# Substitutions in a minibinder against UPF0125 protein DTO96_101433

The site on UPF0125 protein DTO96_101433, from Burkholderiaceae, posed a problem of mixed chemistry. Its strands offered nonpolar side chains for burial, but these lay beside charged and hydroxyl-bearing residues, which are costly to strip of water without a partner. All structures and binding outcomes here came from prediction, and none from measurement.

Target sequence: MHADIRVSVVYMAENGTLFNINVVVSETATVRDAILASGFLNQHPDMPIETLHLGIYSLRATPDDRLHDKDRIEIYRPLLIDPMARRRKVVDEKRDPAKWRRER

Starting binder, 74 residues: PPESEEAREELIIMFRLALNQGDPKMALKIIREKLSKLPNPKAVAKELIEIVEEGGPPNVEEVLRYLRKVLEQQ

This is the structural model for those sequences.
């Protein structure tokens, strides 16, 4: 038995509708586990997890990444836009990916 | 009140999602529809400008123009 963590899964549809669900998962859970627990695929069966572009607090993520308490998992719309327009999504190891975990 | 704080947080999340998806027109739509309904639109506008300045998609000029206009209102 592991301690539980609380994370959120967010997705904004093209029409501006926001999916924003909090879930409680094991501290060993992955991004995939949280997305499944959120019910996202029930509402969006045409968006399999392996095709999603994902982030955690605006930093690139993958379905197998581990989670920390209070992480916000961000699901981005499928890439139907010109690749140049969508390239802004940068894996940003230079940014501070743990802002919410830092003290003060 | 908690309801206004939730609306603020939701607006910020939606704004970040729009920018991260490379969709500044959606970001503009969000702030046009929701920002004035918050109790502290100028304070939120300052926060949104900081988010854009962290790094955003190209073509954010209209978004920034709108936000700065909010800061200049009485």

The binder's first helix supplied most of the interface, lying across target V10, M12 and L18 and reaching R72, Y76 and R77. Its second helix helped cover target M12. Each candidate carried binder substitutions chosen by a script and was compared with the reference, the best design up to that point.

## Q21A and I51M

Binder Q21, late in the first helix, packed against target Y76 and R77 and hydrogen-bonded to the R77 backbone. I51, in the third helix, had no lasting contact. Predicted binding was reduced. In a shifted pose, A21 only grazed target R77 and L79, and M51 brushed W100. The lost glutamine contacts may have gone uncompensated in this setting.

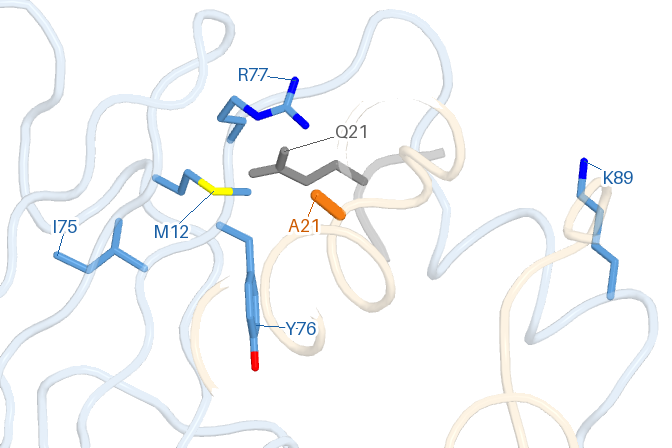
Q21A is shown near target Y76 and R77, with the old side chain gray, the new one orange and target residues blue. In every panel, a dashed line is a polar contact in that particular model; some don't hold up in repeat predictions, and the text doesn't count them.

## N20W, G22Y and G55E

Binder N20 hydrogen-bonded to target S58 and rested on Y76. Loop residue G22 made no regular contact, and third-helix G55 skimmed target R88. The modelled interaction got weaker. W20 kept its predecessor's partners and reached target V90, Y22 bonded to the R86 backbone, and E55 grazed S58. The pose moved, and these contacts did not explain the decline.

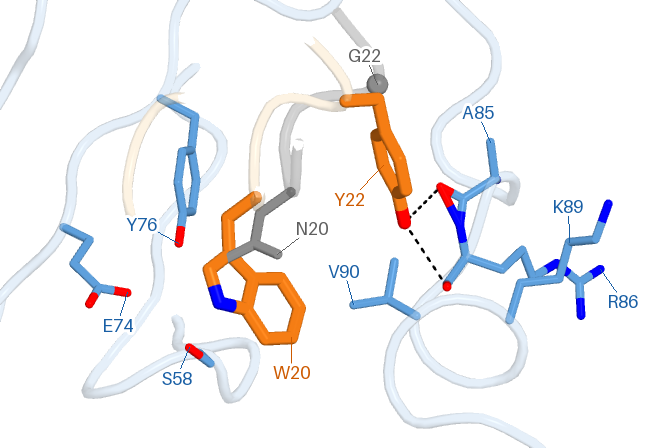
N20W and G22Y are shown with target S58, Y76, R86 and V90.

## Q21V, M26N and P58G

Binder Q21 engaged target Y76 and R77, second-helix M26 covered M12 and G16, and loop residue P58 was free of the target. The set was predicted to be damaging. The binder shifted, with V21 against target Y76 and L79 and N26 scarcely reaching M12 and R77. Losing both a backbone hydrogen bond and nonpolar cover was a plausible cause.

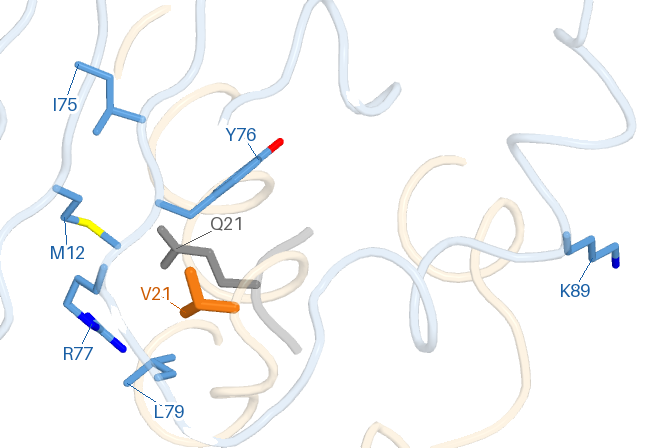
Q21V is shown with target Y76, R77 and L79.

## L17A and K29G

Binder L17 sat centrally against target V10, Y11, M12, E74 and Y76, while second-helix K29 just reached N15. Predicted binding fell sharply, and no reliable pose emerged. Alanine probably left the middle of the interface underfilled, although glycine could also have loosened the second helix.

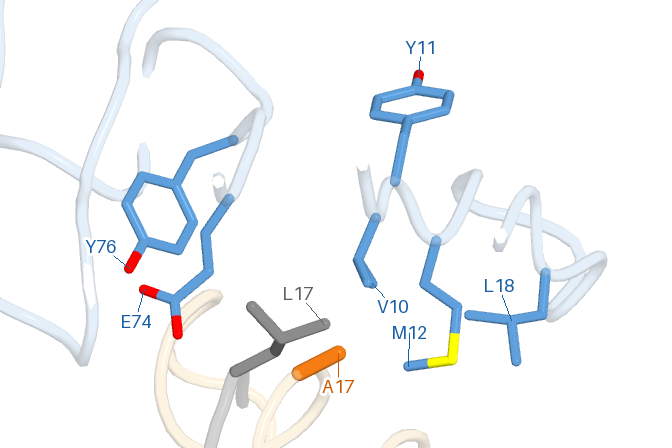
L17A is shown among target V10, Y11, M12, E74 and Y76.

## I13E, M26K and P58D

Binder I13 lay against target V10 and R72, M26 covered M12 and G16, and P58 had no partner. The modelled interaction became much weaker, with no dependable placement of the binder. Putting charges at two nonpolar contacts may have cost more in desolvation than any pairing with target R72 could repay.

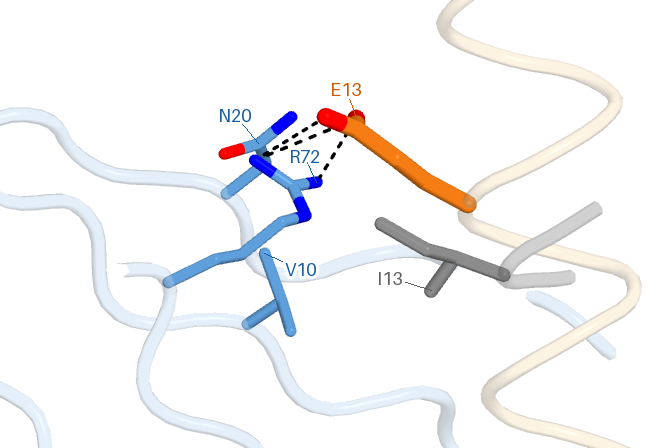
I13E is shown with target V10 and R72.

## Q21D and G56D

Binder Q21 held target Y76 and the R77 backbone, whereas loop residue G56 touched nothing consistently. Predicted binding improved, and this candidate became the reference. In an adjusted pose, D21 kept the backbone hydrogen bond and both packed against and formed a salt bridge with target R77. Binder D23, already paired with that arginine, now packed on it too. Charge complementarity probably helped here, though D56, still without a contact, was not tested separately.

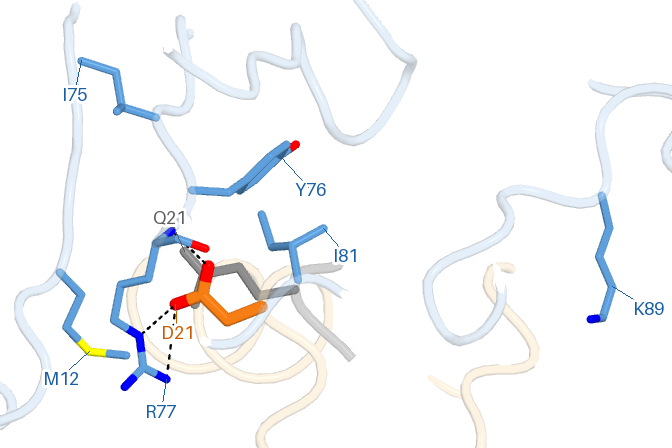
Q21D is shown with target Y76 and R77.

## N20H and D21A

In the new reference, binder N20 hydrogen-bonded to target S58 and Y76, and D21 gripped R77. The pair was predicted to be strongly damaging. After a change of pose, H20 retained the bond to target S58 but only packed on Y76, while A21 merely rested against R77. Losing several polar links together may have been too costly in this background.

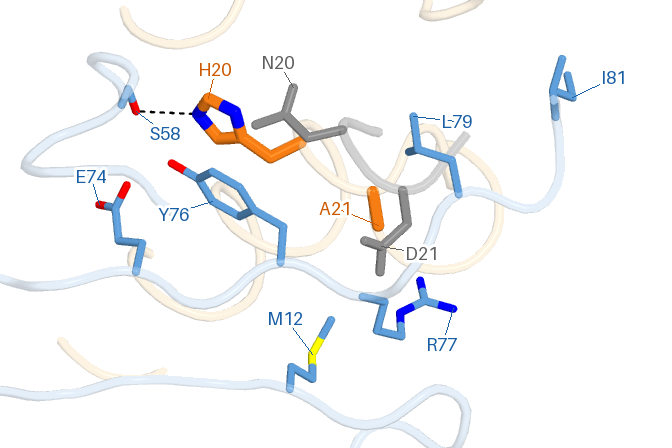
N20H and D21A are shown with target S58, Y76 and R77.

## I13V, N20E and D21S

Binder I13 contacted target V10 and R72, N20 bonded to S58 and Y76, and D21 paired with R77. Predicted binding was greatly reduced. The pose changed, though V13 kept the same partners and S21 the backbone bond. E20 only packed on target Y76, the position 21 salt bridge disappeared, and binder D23 stopped packing on R77. Glutamate cannot ordinarily donate a hydrogen bond, which may have made it a poor fit at position 20.

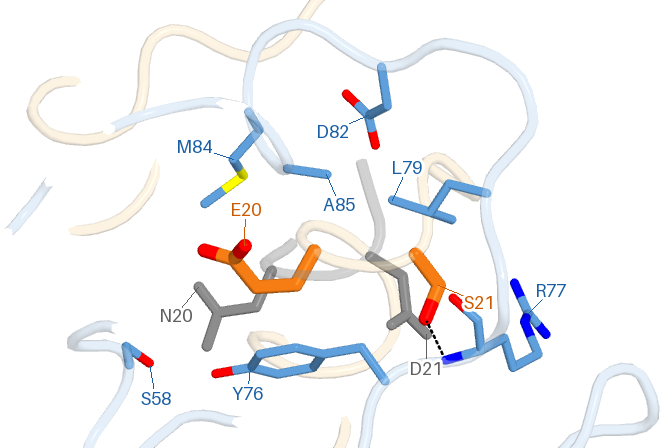
N20E and D21S are shown with target S58, Y76 and R77.

## E10Y, I13W and N20Q

Along the first helix, binder E10 leaned on target L18, I13 on V10 and R72, and N20 bonded to S58 and Y76. The modelled interaction weakened severely, and the binder found no credible pose. All three replacements were larger, so crowding against the target's strands was a possible cause.

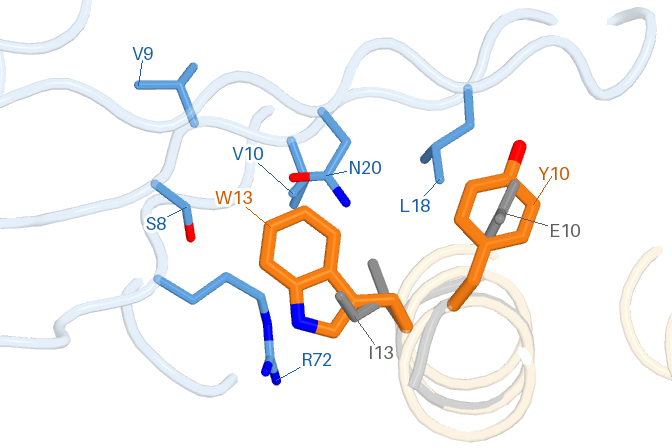
I13W and E10Y are overlaid on the earlier design's pose, near target V10, L18 and R72.

## I12E, M14K and N20H

Binder I12, in the first helix, had no stable contact, M14 covered target M12 and L18, and N20 bonded to S58 and Y76. The combination was predicted to be advantageous and became the reference.

E12 formed a salt bridge with target R72. K14 preserved the methionine's packing and added a hydrogen bond to the target G16 backbone, as suits a long nonpolar stem with a polar tip. H20 bonded to target S58 and packed on S58 and Y76. As the pose moved, binder I13 reached target L18 and binder R16 engaged Y57, while binder E10, D23 and M26 lost some packing. Since N20H had also appeared in a much weaker candidate, the new links from E12 and K14 were plausible contributors, but neither was isolated.

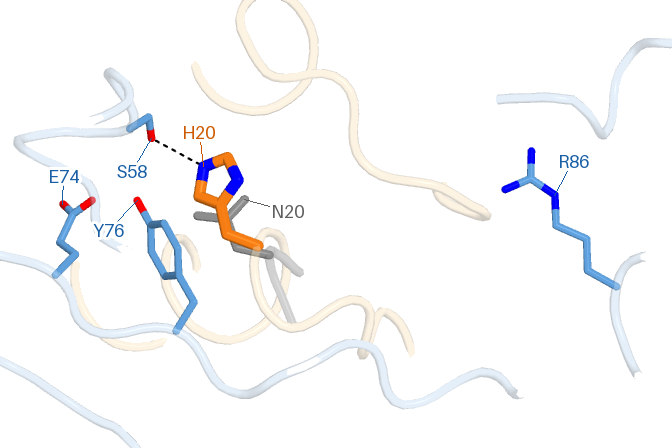
N20H is shown with target S58, E74 and Y76.

## E10L, K14N and D21E

Binder E10 now only skimmed target L18, K14 spanned M12, L18 and the G16 backbone, and D21 paired with R77. Predicted binding dropped steeply, leaving no trustworthy pose. Asparagine was probably too short to reproduce the lysine's contacts, and glutamate, though still acidic, may have misplaced its carboxylate.

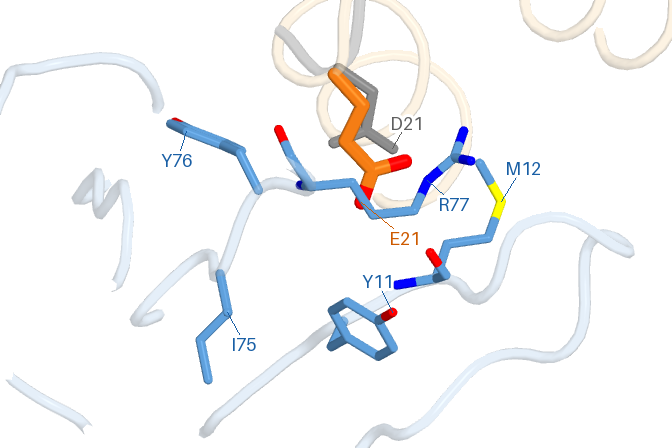
D21E is overlaid on the earlier design's pose, near target Y76 and R77.

## E10W and I30W

Binder E10 grazed target L18, and second-helix I30 packed against M12. These substitutions were predicted to be highly damaging. W10 settled on target L18, but in the altered pose W30 hardly reached M12 or G16. The bulky rings may have prevented the helices from seating closely.

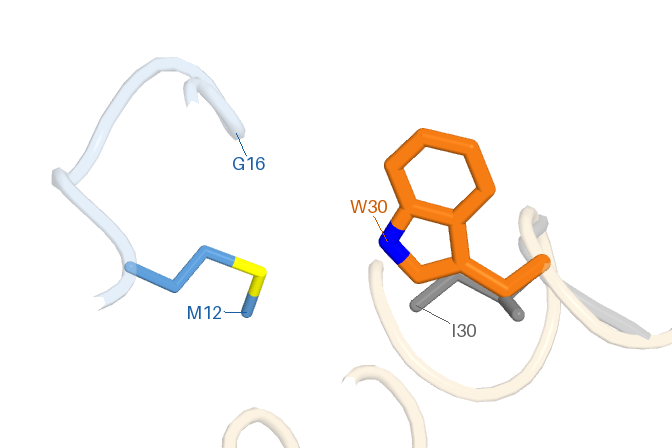
I30W is shown with target M12 and G16, with the old binder overlaid on the new pose.

## L17Y, D21N and D23P

Binder L17 filled the central patch around target V10, M12 and Y76, while D21 and D23 both formed salt bridges with R77. The modelled interaction got far weaker. Y17 hydrogen-bonded to the backbone of target V10 and I75, and binder E9 paired with R72. However, N21 kept only packing and the backbone bond at target R77, and P23 lost contact. With the pose displaced, binder K14 released target G16 and L18, and H20 lost its bond to S58. These losses apparently outweighed the new bonds.

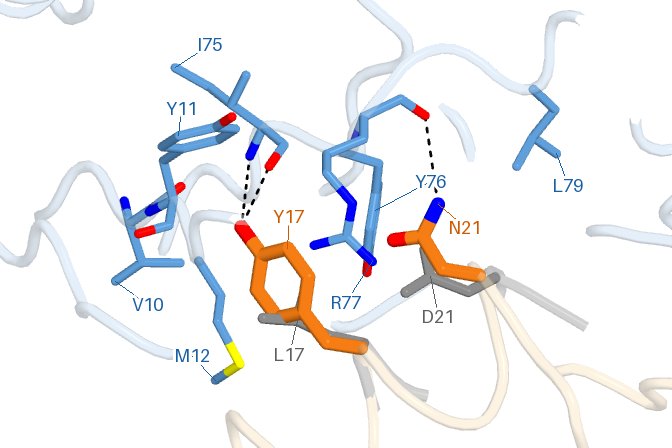
L17Y and D21N are shown with target V10, I75 and R77, with the old binder overlaid on the new pose.

## E9T, L17M and M26N

Binder E9 lightly touched target R72, L17 occupied the central patch, and M26 skirted M12 through G16. Predicted binding was much reduced, and the binder could not be placed with confidence. Flexible, unbranched methionine may have matched the patch less well than leucine, though the two polar replacements could have contributed.

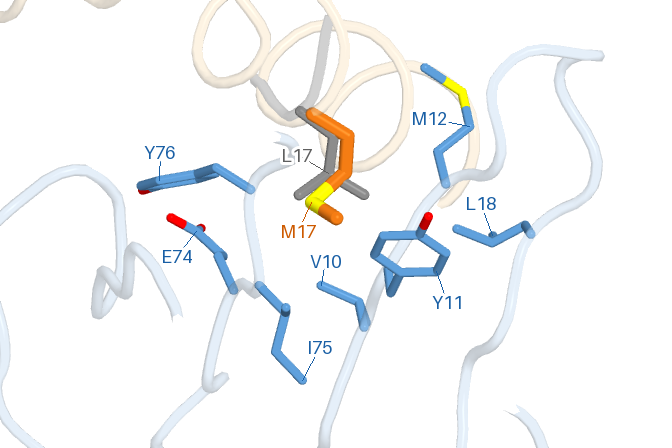
L17M is overlaid on the earlier design's pose, among target V10, M12 and Y76.

## I13Q, D21L and D23Y

Binder I13 packed against target V10, L18 and R72, and both aspartates paired with R77. The set was predicted to be severely damaging and gave no convincing pose. A likely explanation was that it made a nonpolar contact polar while removing both of target R77's acidic partners.

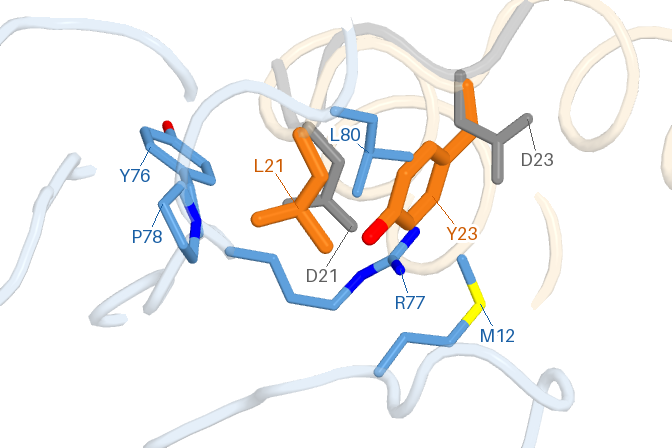
D21L and D23Y are overlaid on the earlier design's pose, near target Y76 and R77.

## E12Y and L17I

Binder E12 paired with target R72, and L17 contacted V10, Y11, M12, E74 and Y76. The modelled interaction weakened markedly. Y12 found no partner, and I17 kept only target V10, M12 and Y76. In the shifted pose, binder D23 and M26 gained packing, but R16 left target Y57. The missing salt bridge and isoleucine's different branching could each have mattered.

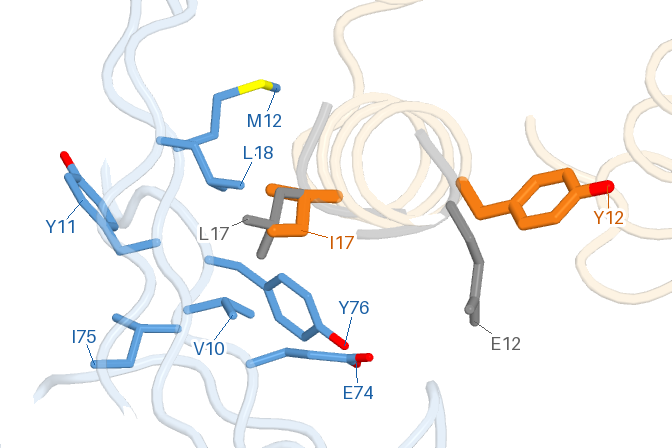
L17I and E12Y are shown with target V10, Y11, M12, E74 and Y76.

## D21A, I51M and G55I

Binder D21 held target R77 through packing, a salt bridge and a backbone bond. In the third helix, I51 brushed target S58 and G55 had no regular contact. Predicted binding improved, and the candidate became the reference.

A21 simply packed on target R77, M51 had no lasting contact, and I55 grazed S58. Binder D23 regained packing on target R77 and M26 settled against N15 and G16, while R16 lost its bond to the Y57 backbone. The contacts did not clearly explain the gain. Alanine had accompanied weaker candidates twice, so its effect probably depended on the surrounding substitutions.

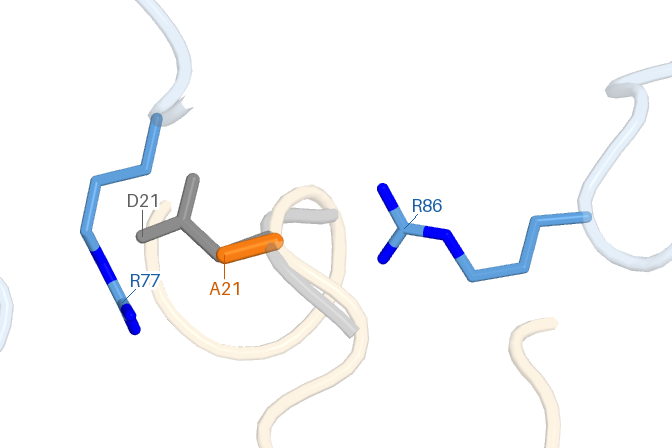
D21A is shown with target R77 and R86, with the old binder overlaid on the new pose.

## The final design

The last reference was the best overall, with a confidently modelled interface and predicted binding far better than at the start. It carried I12E, M14K, N20H, Q21A, I51M, G55I and G56D.

Final sequence: PPESEEAREELEIKFRLALHAGDPKMALKIIREKLSKLPNPKAVAKELIEMVEEIDPPNVEEVLRYLRKVLEQQ

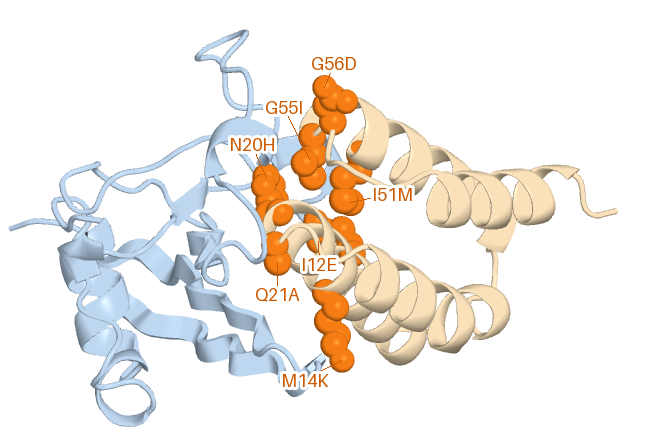
The final complex is shown with the target pale blue, the binder pale orange and side chains that differ from the start as orange spheres.

## What the predictions favored at this site

The predictions favored a closely fitted aliphatic centre: binder L17 against target V10, Y11, M12, E74 and Y76, and I13 against V10, L18 and R72. Binder M26 and I30 added cover over target M12. Every candidate altering one of these positions had weaker predicted binding, though none altered it alone.

Around that centre, they favored matched polar partners. Acidic binder E12 and D23 paired with target R72 and R77. Binder K14 lay across target M12 and L18 to reach the G16 backbone, and H20 bonded to S58 while packing on Y76. Binder R16 bonded to target S58 and paired with E74, despite lying near the like-charged R72. Position 21 depended on context, with aspartate and alanine each appearing in an improved design.

The predictions argued against reshaping L17, putting polar groups at binder positions 13 or 26, adding bulky aromatics at 10, 13 or 30, and removing the acids at 12 or 23. New contacts did not reliably improve predicted binding, particularly when established ones were lost.